Researcher: The target is the RGS domain of human Regulator of G-protein signaling 20. The site spans several helices and adjoining loops, and the design is a 70-residue minibinder.

Target: SFDKLMVTPAGRNAFREFLRTEFSEENMLFWMACEELKKEANKNIIEEKARIIYEDYISILSPKEVSLDSRVREVINRNMVEPSQHIFDDAQLQIYTLMHRDSYPRFMNSAVYKDLL

Starting binder: GPPETPEQKYFREDRQKNFIKGLKRAIELIKEIKAGEGDVDELKAILKMLETYLVDEELKEIARRRLKAV

Modelled complex:
């Protein structure tokens, strides 16, 4: 299952390789960065990591910008004044859903997936 | 057939964005290959991926415009 794929290093690496061939690797990178942010408890580190994630994946100026609904982006923009470890949770869910329902079916039919089995 | 759902539109627009990134990389690779530096196998792989999108008339027009700029 996709959930099982995403919890193992081998599964994440294989899926990330597949996403690279489709020019959408930033989706996985964003998702993983959000997972790491959730583990933070230090307020200064949370703010630092949130700004890095924003600049790399949320900013419309970034070449690694992930595709988000405008409403999701607007909420993030408002909350960047004082970001929490959960600031990207809605965006992360949207990107997870995109990967699961769009990219993952194609991955299962790919040579990368067959080699992983 | 039934109209496209908002989710289907979101997936299609994301694929279109990725197609454009692939096209840009292919154009850069062509320039690198002309200069004696590029990876032909990488270009072949990209062209194969882009080929799956060529049934879409909007993507064909985008590709046509970008290739004219090369």
């Amino acid at each position: 299952s996709f959930d099982k794929l995403m919890v193992t290093p081998a599964g994440r690496n294989a899926f990330r390789e597949f996403l690279r061939t489709e020019f959408s690797e930033e989706n996985m990178l964003f998702w993983m960065a959000c997972e790491e942010l959730k583990k933070e408890a230090n307020k200064n580190i949370i703010e630092e990591k949130a700004r890095i994630i924003y600049e790399d994946y949320i900013s419309i100026l970034s070449p690694k910008e992930v595709s988000l609904d405008s409403r999701v982006r607007e909420v993030i923009n408002r909350n960047m004044v004082e970001p929490s470890q959960h600031i990207f949770d809605d965006a992360q869910l949207q990107i997870y859903t995109l990967m699961h329902r769009d990219s993952y079916p194609r991955f299962m039919n790919s040579a990368v997936y067959k080699d992983l089995l | 057939g039934p109209p496209e759902t908002p989710e289907q539109k979101y997936f299609r627009e994301d694929r279109q964005k990725n197609f454009i990134k692939g096209l840009k990389r292919a154009i850069e690779l062509i320039k690198e290959i002309k200069a004696g530096e590029g990876d032909v196998d990488e270009l072949k792989a990209i062209l194969k991926m882009l080929e799956t999108y060529l049934v879409d008339e909007e993507l064909k027009e985008i590709a046509r415009r970008r290739l004219k700029a090369v």

Modeller: All structures and outcomes here are computed rather than measured, with each mutation's effect inferred from how its predicted interface is rated. The binder's first helix runs past the target's S67, L98, R101 and D102, while its first and second helices both meet the target's F23.

Researcher: What does G22→L do in the first helix?

Modeller: Predicted binding is greatly reduced, so the starting design remains the template, our best so far. Glycine only grazes the target's F23, whereas leucine rests against it. Elsewhere some contacts form, but the binder's F11 and R15 lose the target's D102, suggesting that the added bulk shifts the helix.

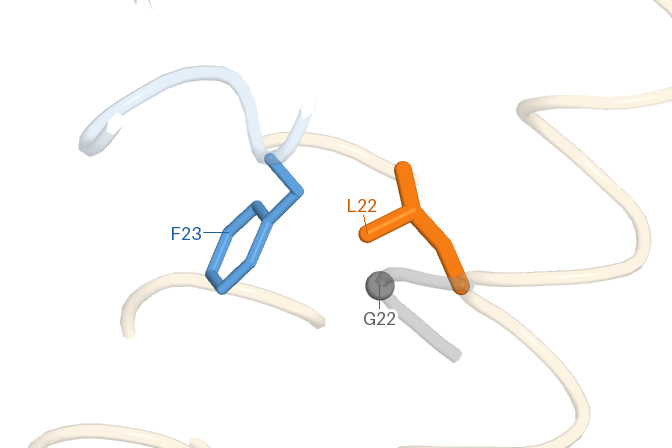
G22→L beside the target's F23, with the old side chain gray, the new one orange and target residues blue. Only one of the repeated predictions is pictured each time, with dashes for its possible hydrogen bonds; only those that persist from model to model count as bonds in the text.

Researcher: And F11→I with N18→K, in the same helix?

Modeller: Predicted binding is essentially unchanged, and the template stays. Isoleucine keeps phenylalanine's contact with the target's D102 but loses L98 and R101. Lysine, like asparagine, touches the target's F23 and S24, and adds a salt bridge to E26. Gains and losses may cancel.

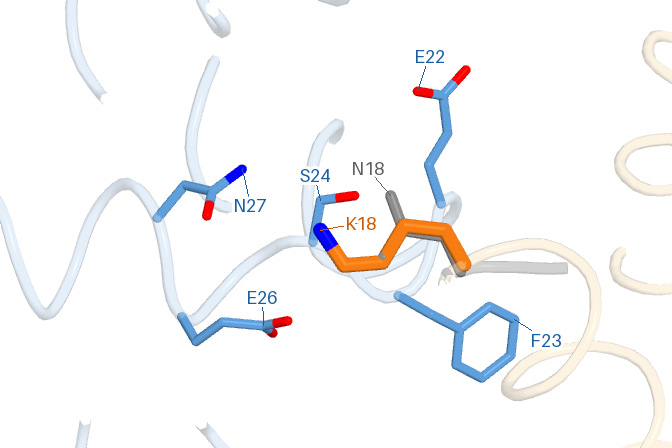
N18→K with the target's F23, S24 and E26.

Researcher: What about M49→F in the second helix?

Modeller: This candidate is expected to be a slightly stronger binder and becomes the template. Methionine meets only the target's F23, while phenylalanine also reaches E22, perhaps because its broad ring covers more surface.

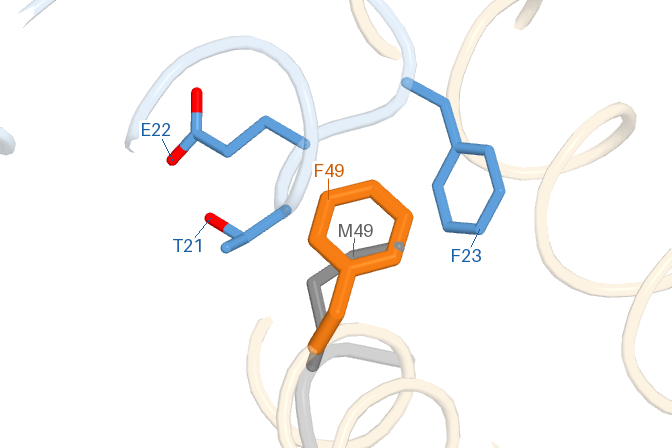
M49→F near the target's T21, E22 and F23.

Researcher: How does N18→Y fare in the first helix?

Modeller: Predicted binding drops sharply, and the mutation is discarded. Asparagine lies against the target's F23, but with tyrosine the binder cannot be placed reliably. Crowding is plausible, though there are no dependable contacts to show it.

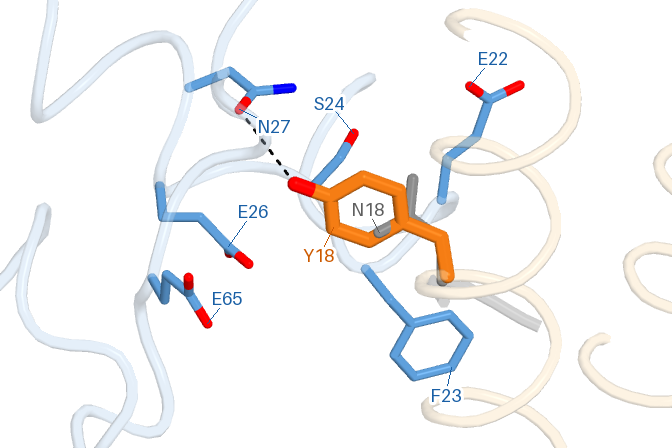
N18→Y with the target's F23, S24, E26 and N27.

Researcher: Suppose F49→K comes with R66→L, in the third helix?

Modeller: Predicted binding is improved, and both enter the template. Lysine gives up the ring's contact with the target's F23 but lies along T21 and E22, pairing its positive charge with E22. The binder's L50 now meets the target's F23, and the binder's Y53 hydrogen-bonds to the target's E22 backbone. Binder position 66 has no consistent contact before or after, though this candidate alone cannot divide the credit.

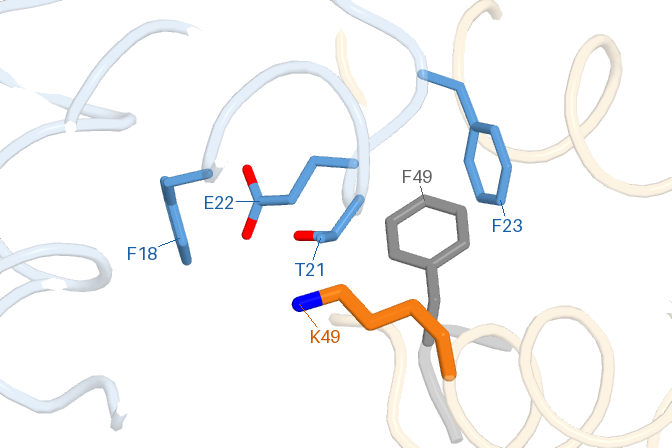
F49→K with the target's T21, E22 and F23.

Researcher: What happens with K49→F, keeping the binder's L66?

Modeller: A weaker binder is expected, so lysine stays. Phenylalanine recovers the target's F23 but loses T21 and the E22 salt bridge. This isolates position 49, and suggests that complementing the acid matters more than another ring against F23.

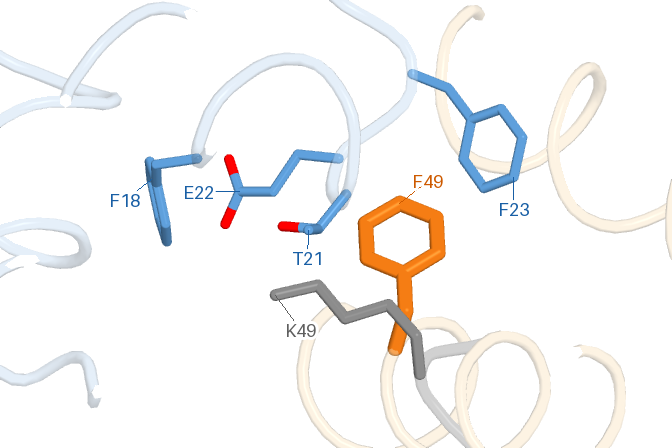
K49→F with the target's T21, E22 and F23.

Researcher: Back in the first helix, what of R15→M?

Modeller: It greatly reduces predicted binding and is not kept. Arginine forms a salt bridge with the target's D102, despite the target's positive R106 nearby. With neutral methionine, the binder's placement becomes uncertain. Losing a polar partner for D102 may be the cause.

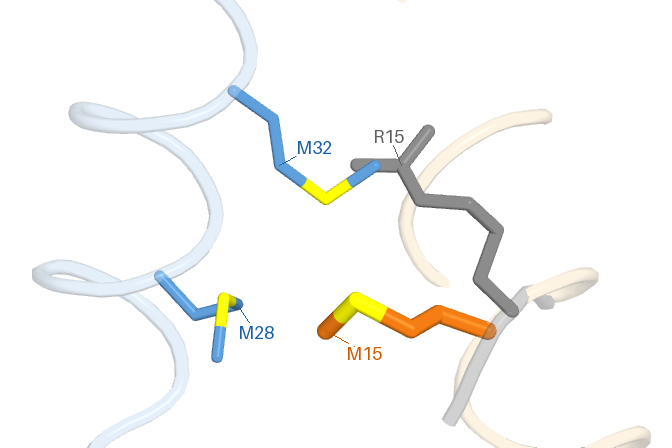
R15→M with the target's M28 and M32, the old binder overlaid on the new pose.

Researcher: And L54→P, in the loop after the second helix?

Modeller: Predicted binding is improved, making this the template. Leucine hardly reaches the target's R106, whereas proline sits against it, and the binder's K49 adds contact with the target's F23. Proline restricts the backbone, which may hold the loop in a suitable shape.

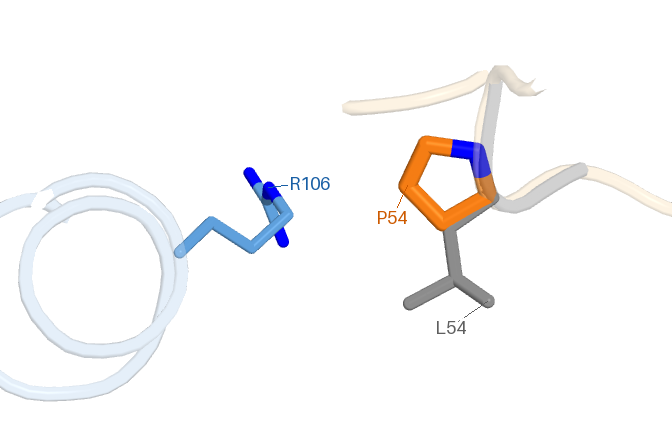
L54→P beside the target's R106.

Researcher: What about K17→A together with N18→K?

Modeller: That candidate is expected to bind more weakly, so neither is kept. Alanine cannot make lysine's hydrogen bonds to the target's S67 and E65 backbone. The new K18 again pairs with the target's E26, but the binder's K21 and K49 leave the target's F23. The lost hydrogen bonds may matter, although neither mutation is isolated.

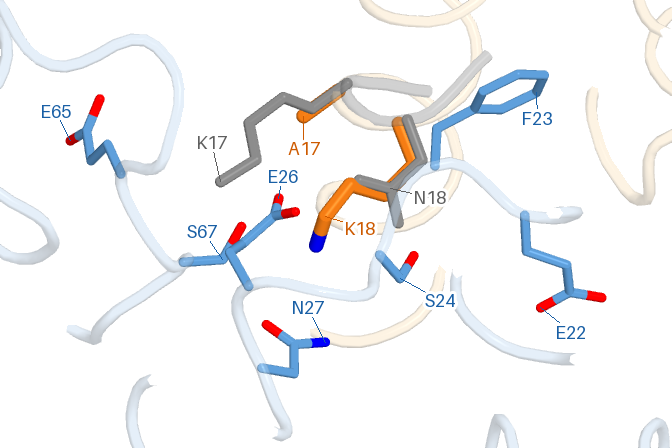
K17→A and N18→K with the target's F23, E26, E65 and S67.

Researcher: And E7→Y, early in the first helix, with N18→Y?

Modeller: Predicted binding is much reduced, and the template stands. Binder position 7 loses its salt bridge to the target's R101. Tyrosine 18 adds contact with the target's E26 and a hydrogen bond to N27, yet the binder's K21 loses the target's F23. Since N18→Y also fares badly alone, its bulk is the likelier cause.

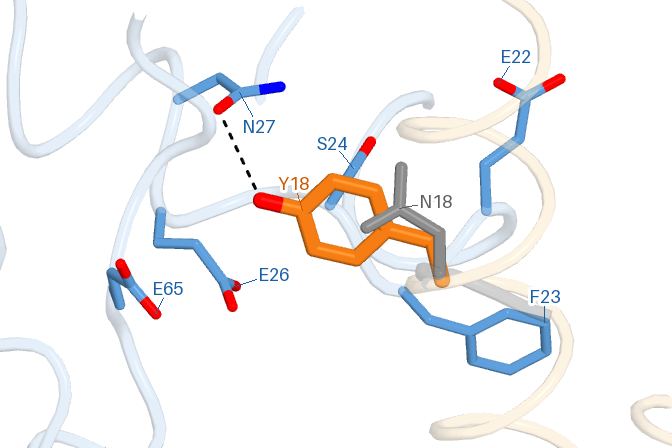
N18→Y among the target's F23, S24, E26 and N27.

Researcher: How do E7→L and F11→N do together?

Modeller: They leave predicted binding about the same and are not adopted. Leucine forfeits the salt bridge to the target's R101, and asparagine retains the target's D102 but not L98 or R101. The lost contacts apparently contribute little.

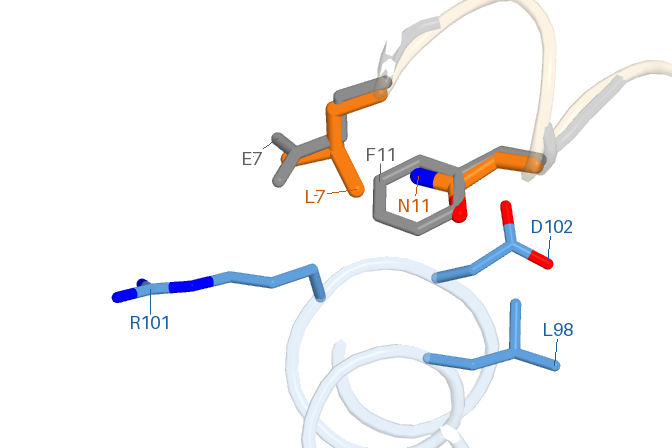
E7→L and F11→N with the target's L98, R101 and D102.

Researcher: What if N18→G removes that side chain?

Modeller: Predicted binding is reduced, so asparagine remains. It fits against the target's F23 and S24, while glycine merely brushes E22 and F23. The binder's K17 and K21 also lose hydrogen bonds to the target's S67 and F23 backbone, respectively. Glycine may leave a gap or loosen the helix.

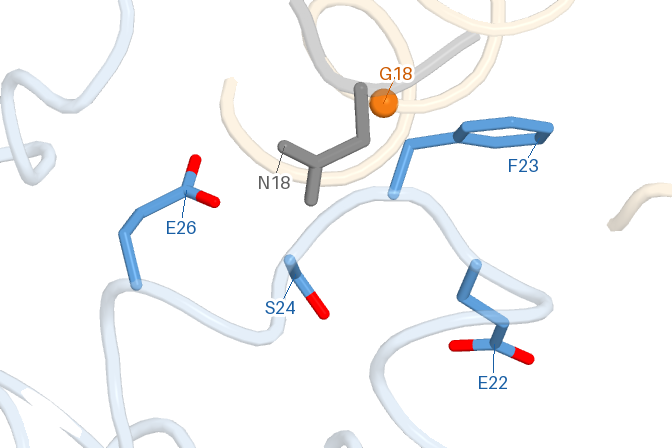
N18→G near the target's E22, F23 and S24.

Researcher: What comes of D14→M with K21→Y, both in the first helix?

Modeller: A far weaker binder is expected, and the template holds. Aspartate hydrogen-bonds to the target's S67 and touches L98, while lysine bonds to the target's F23 backbone and pairs with E26. The candidate has no trustworthy bound arrangement. Losing these polar links could explain that, but neither mutation can be singled out.

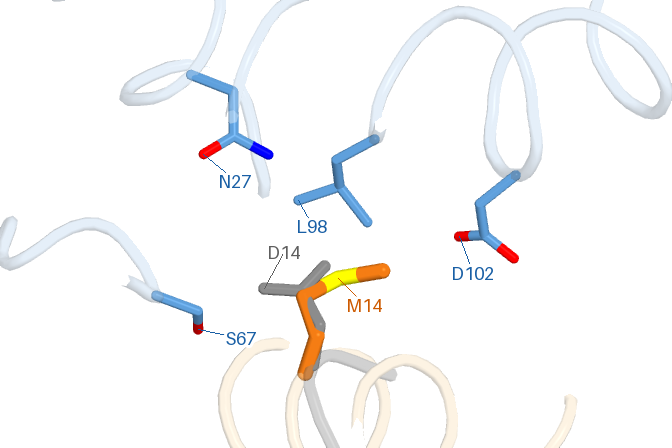
D14→M with the target's S67, L98 and D102.

Researcher: And R15→Y with Y53→I, in the binder's loop?

Modeller: Predicted binding is roughly unchanged, so neither carries forward. Tyrosine 15 replaces the salt bridge to the target's D102 with a hydrogen bond, which methionine's side chain could not donate. Isoleucine 53 keeps the target's F23 but loses E22. A polar partner for D102 may suffice without a charge.

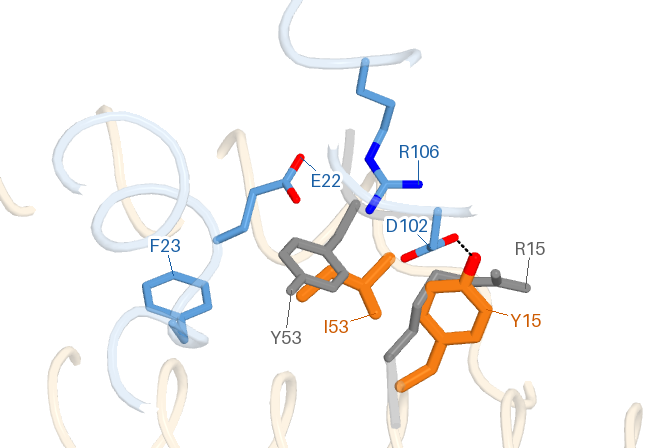
R15→Y and Y53→I with the target's E22, F23, D102 and R106.

Researcher: What does Y53→R do alone?

Modeller: It reduces predicted binding, and tyrosine stays. Arginine moves the backbone hydrogen bond from the target's E22 to T21 and loses F23. The binder's I46 also leaves that ring, and its K49 loses the salt bridge to the target's E22. Given that isoleucine is tolerated in the paired candidate, hydrophobic contact seems to matter here.

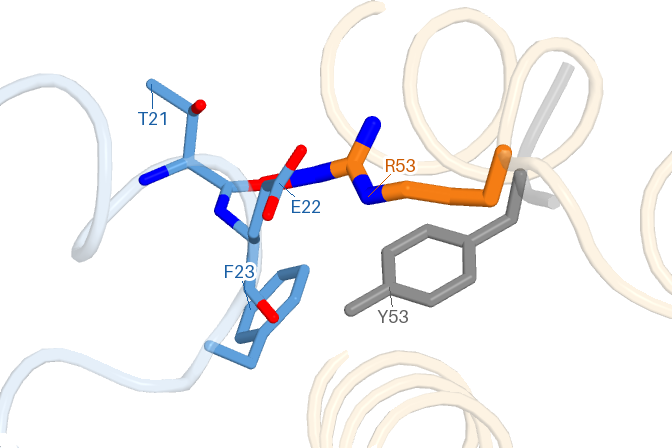
Y53→R beside the target's T21, E22 and F23.

Researcher: Which design is best overall?

Modeller: The template carrying M49→K, L54→P and R66→L, which is expected to be a far stronger binder than the start and has a confidently predicted interface.

Its sequence: GPPETPEQKYFREDRQKNFIKGLKRAIELIKEIKAGEGDVDELKAILKKLETYPVDEELKEIARRLLKAV

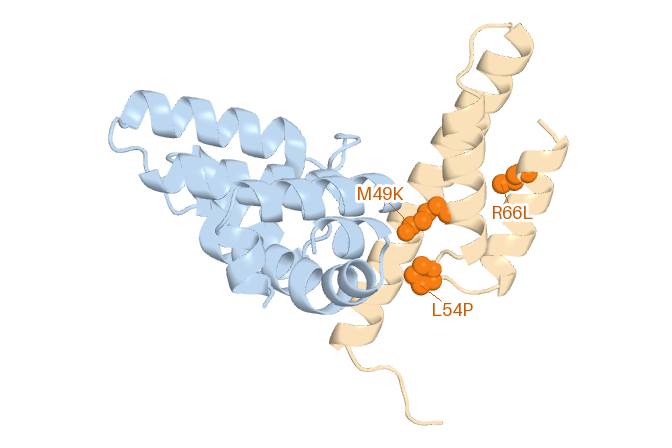
The whole final complex, with the target pale blue, the binder pale orange and side chains that differ from the start as orange spheres.

Researcher: So what does this target want from a binder?

Modeller: The predictions favor surrounding the target's F23, with hydrophobic contact from the binder's I46, L50 and Y53, and satisfying the polar groups nearby. On the binder, they favor lysine at 49 for the target's E22, proline at 54 against the target's R106, and a hydrogen-bond donor at 15 for the target's D102. The binder's polar D14, K17 and K21 look worth keeping, while its positions 7 and 11 appear more forgiving, though both conclusions rest on paired mutations. Asparagine suits binder position 18. The predictions disfavor tyrosine or glycine there, leucine's bulk at 22, methionine at 15 and arginine at 53.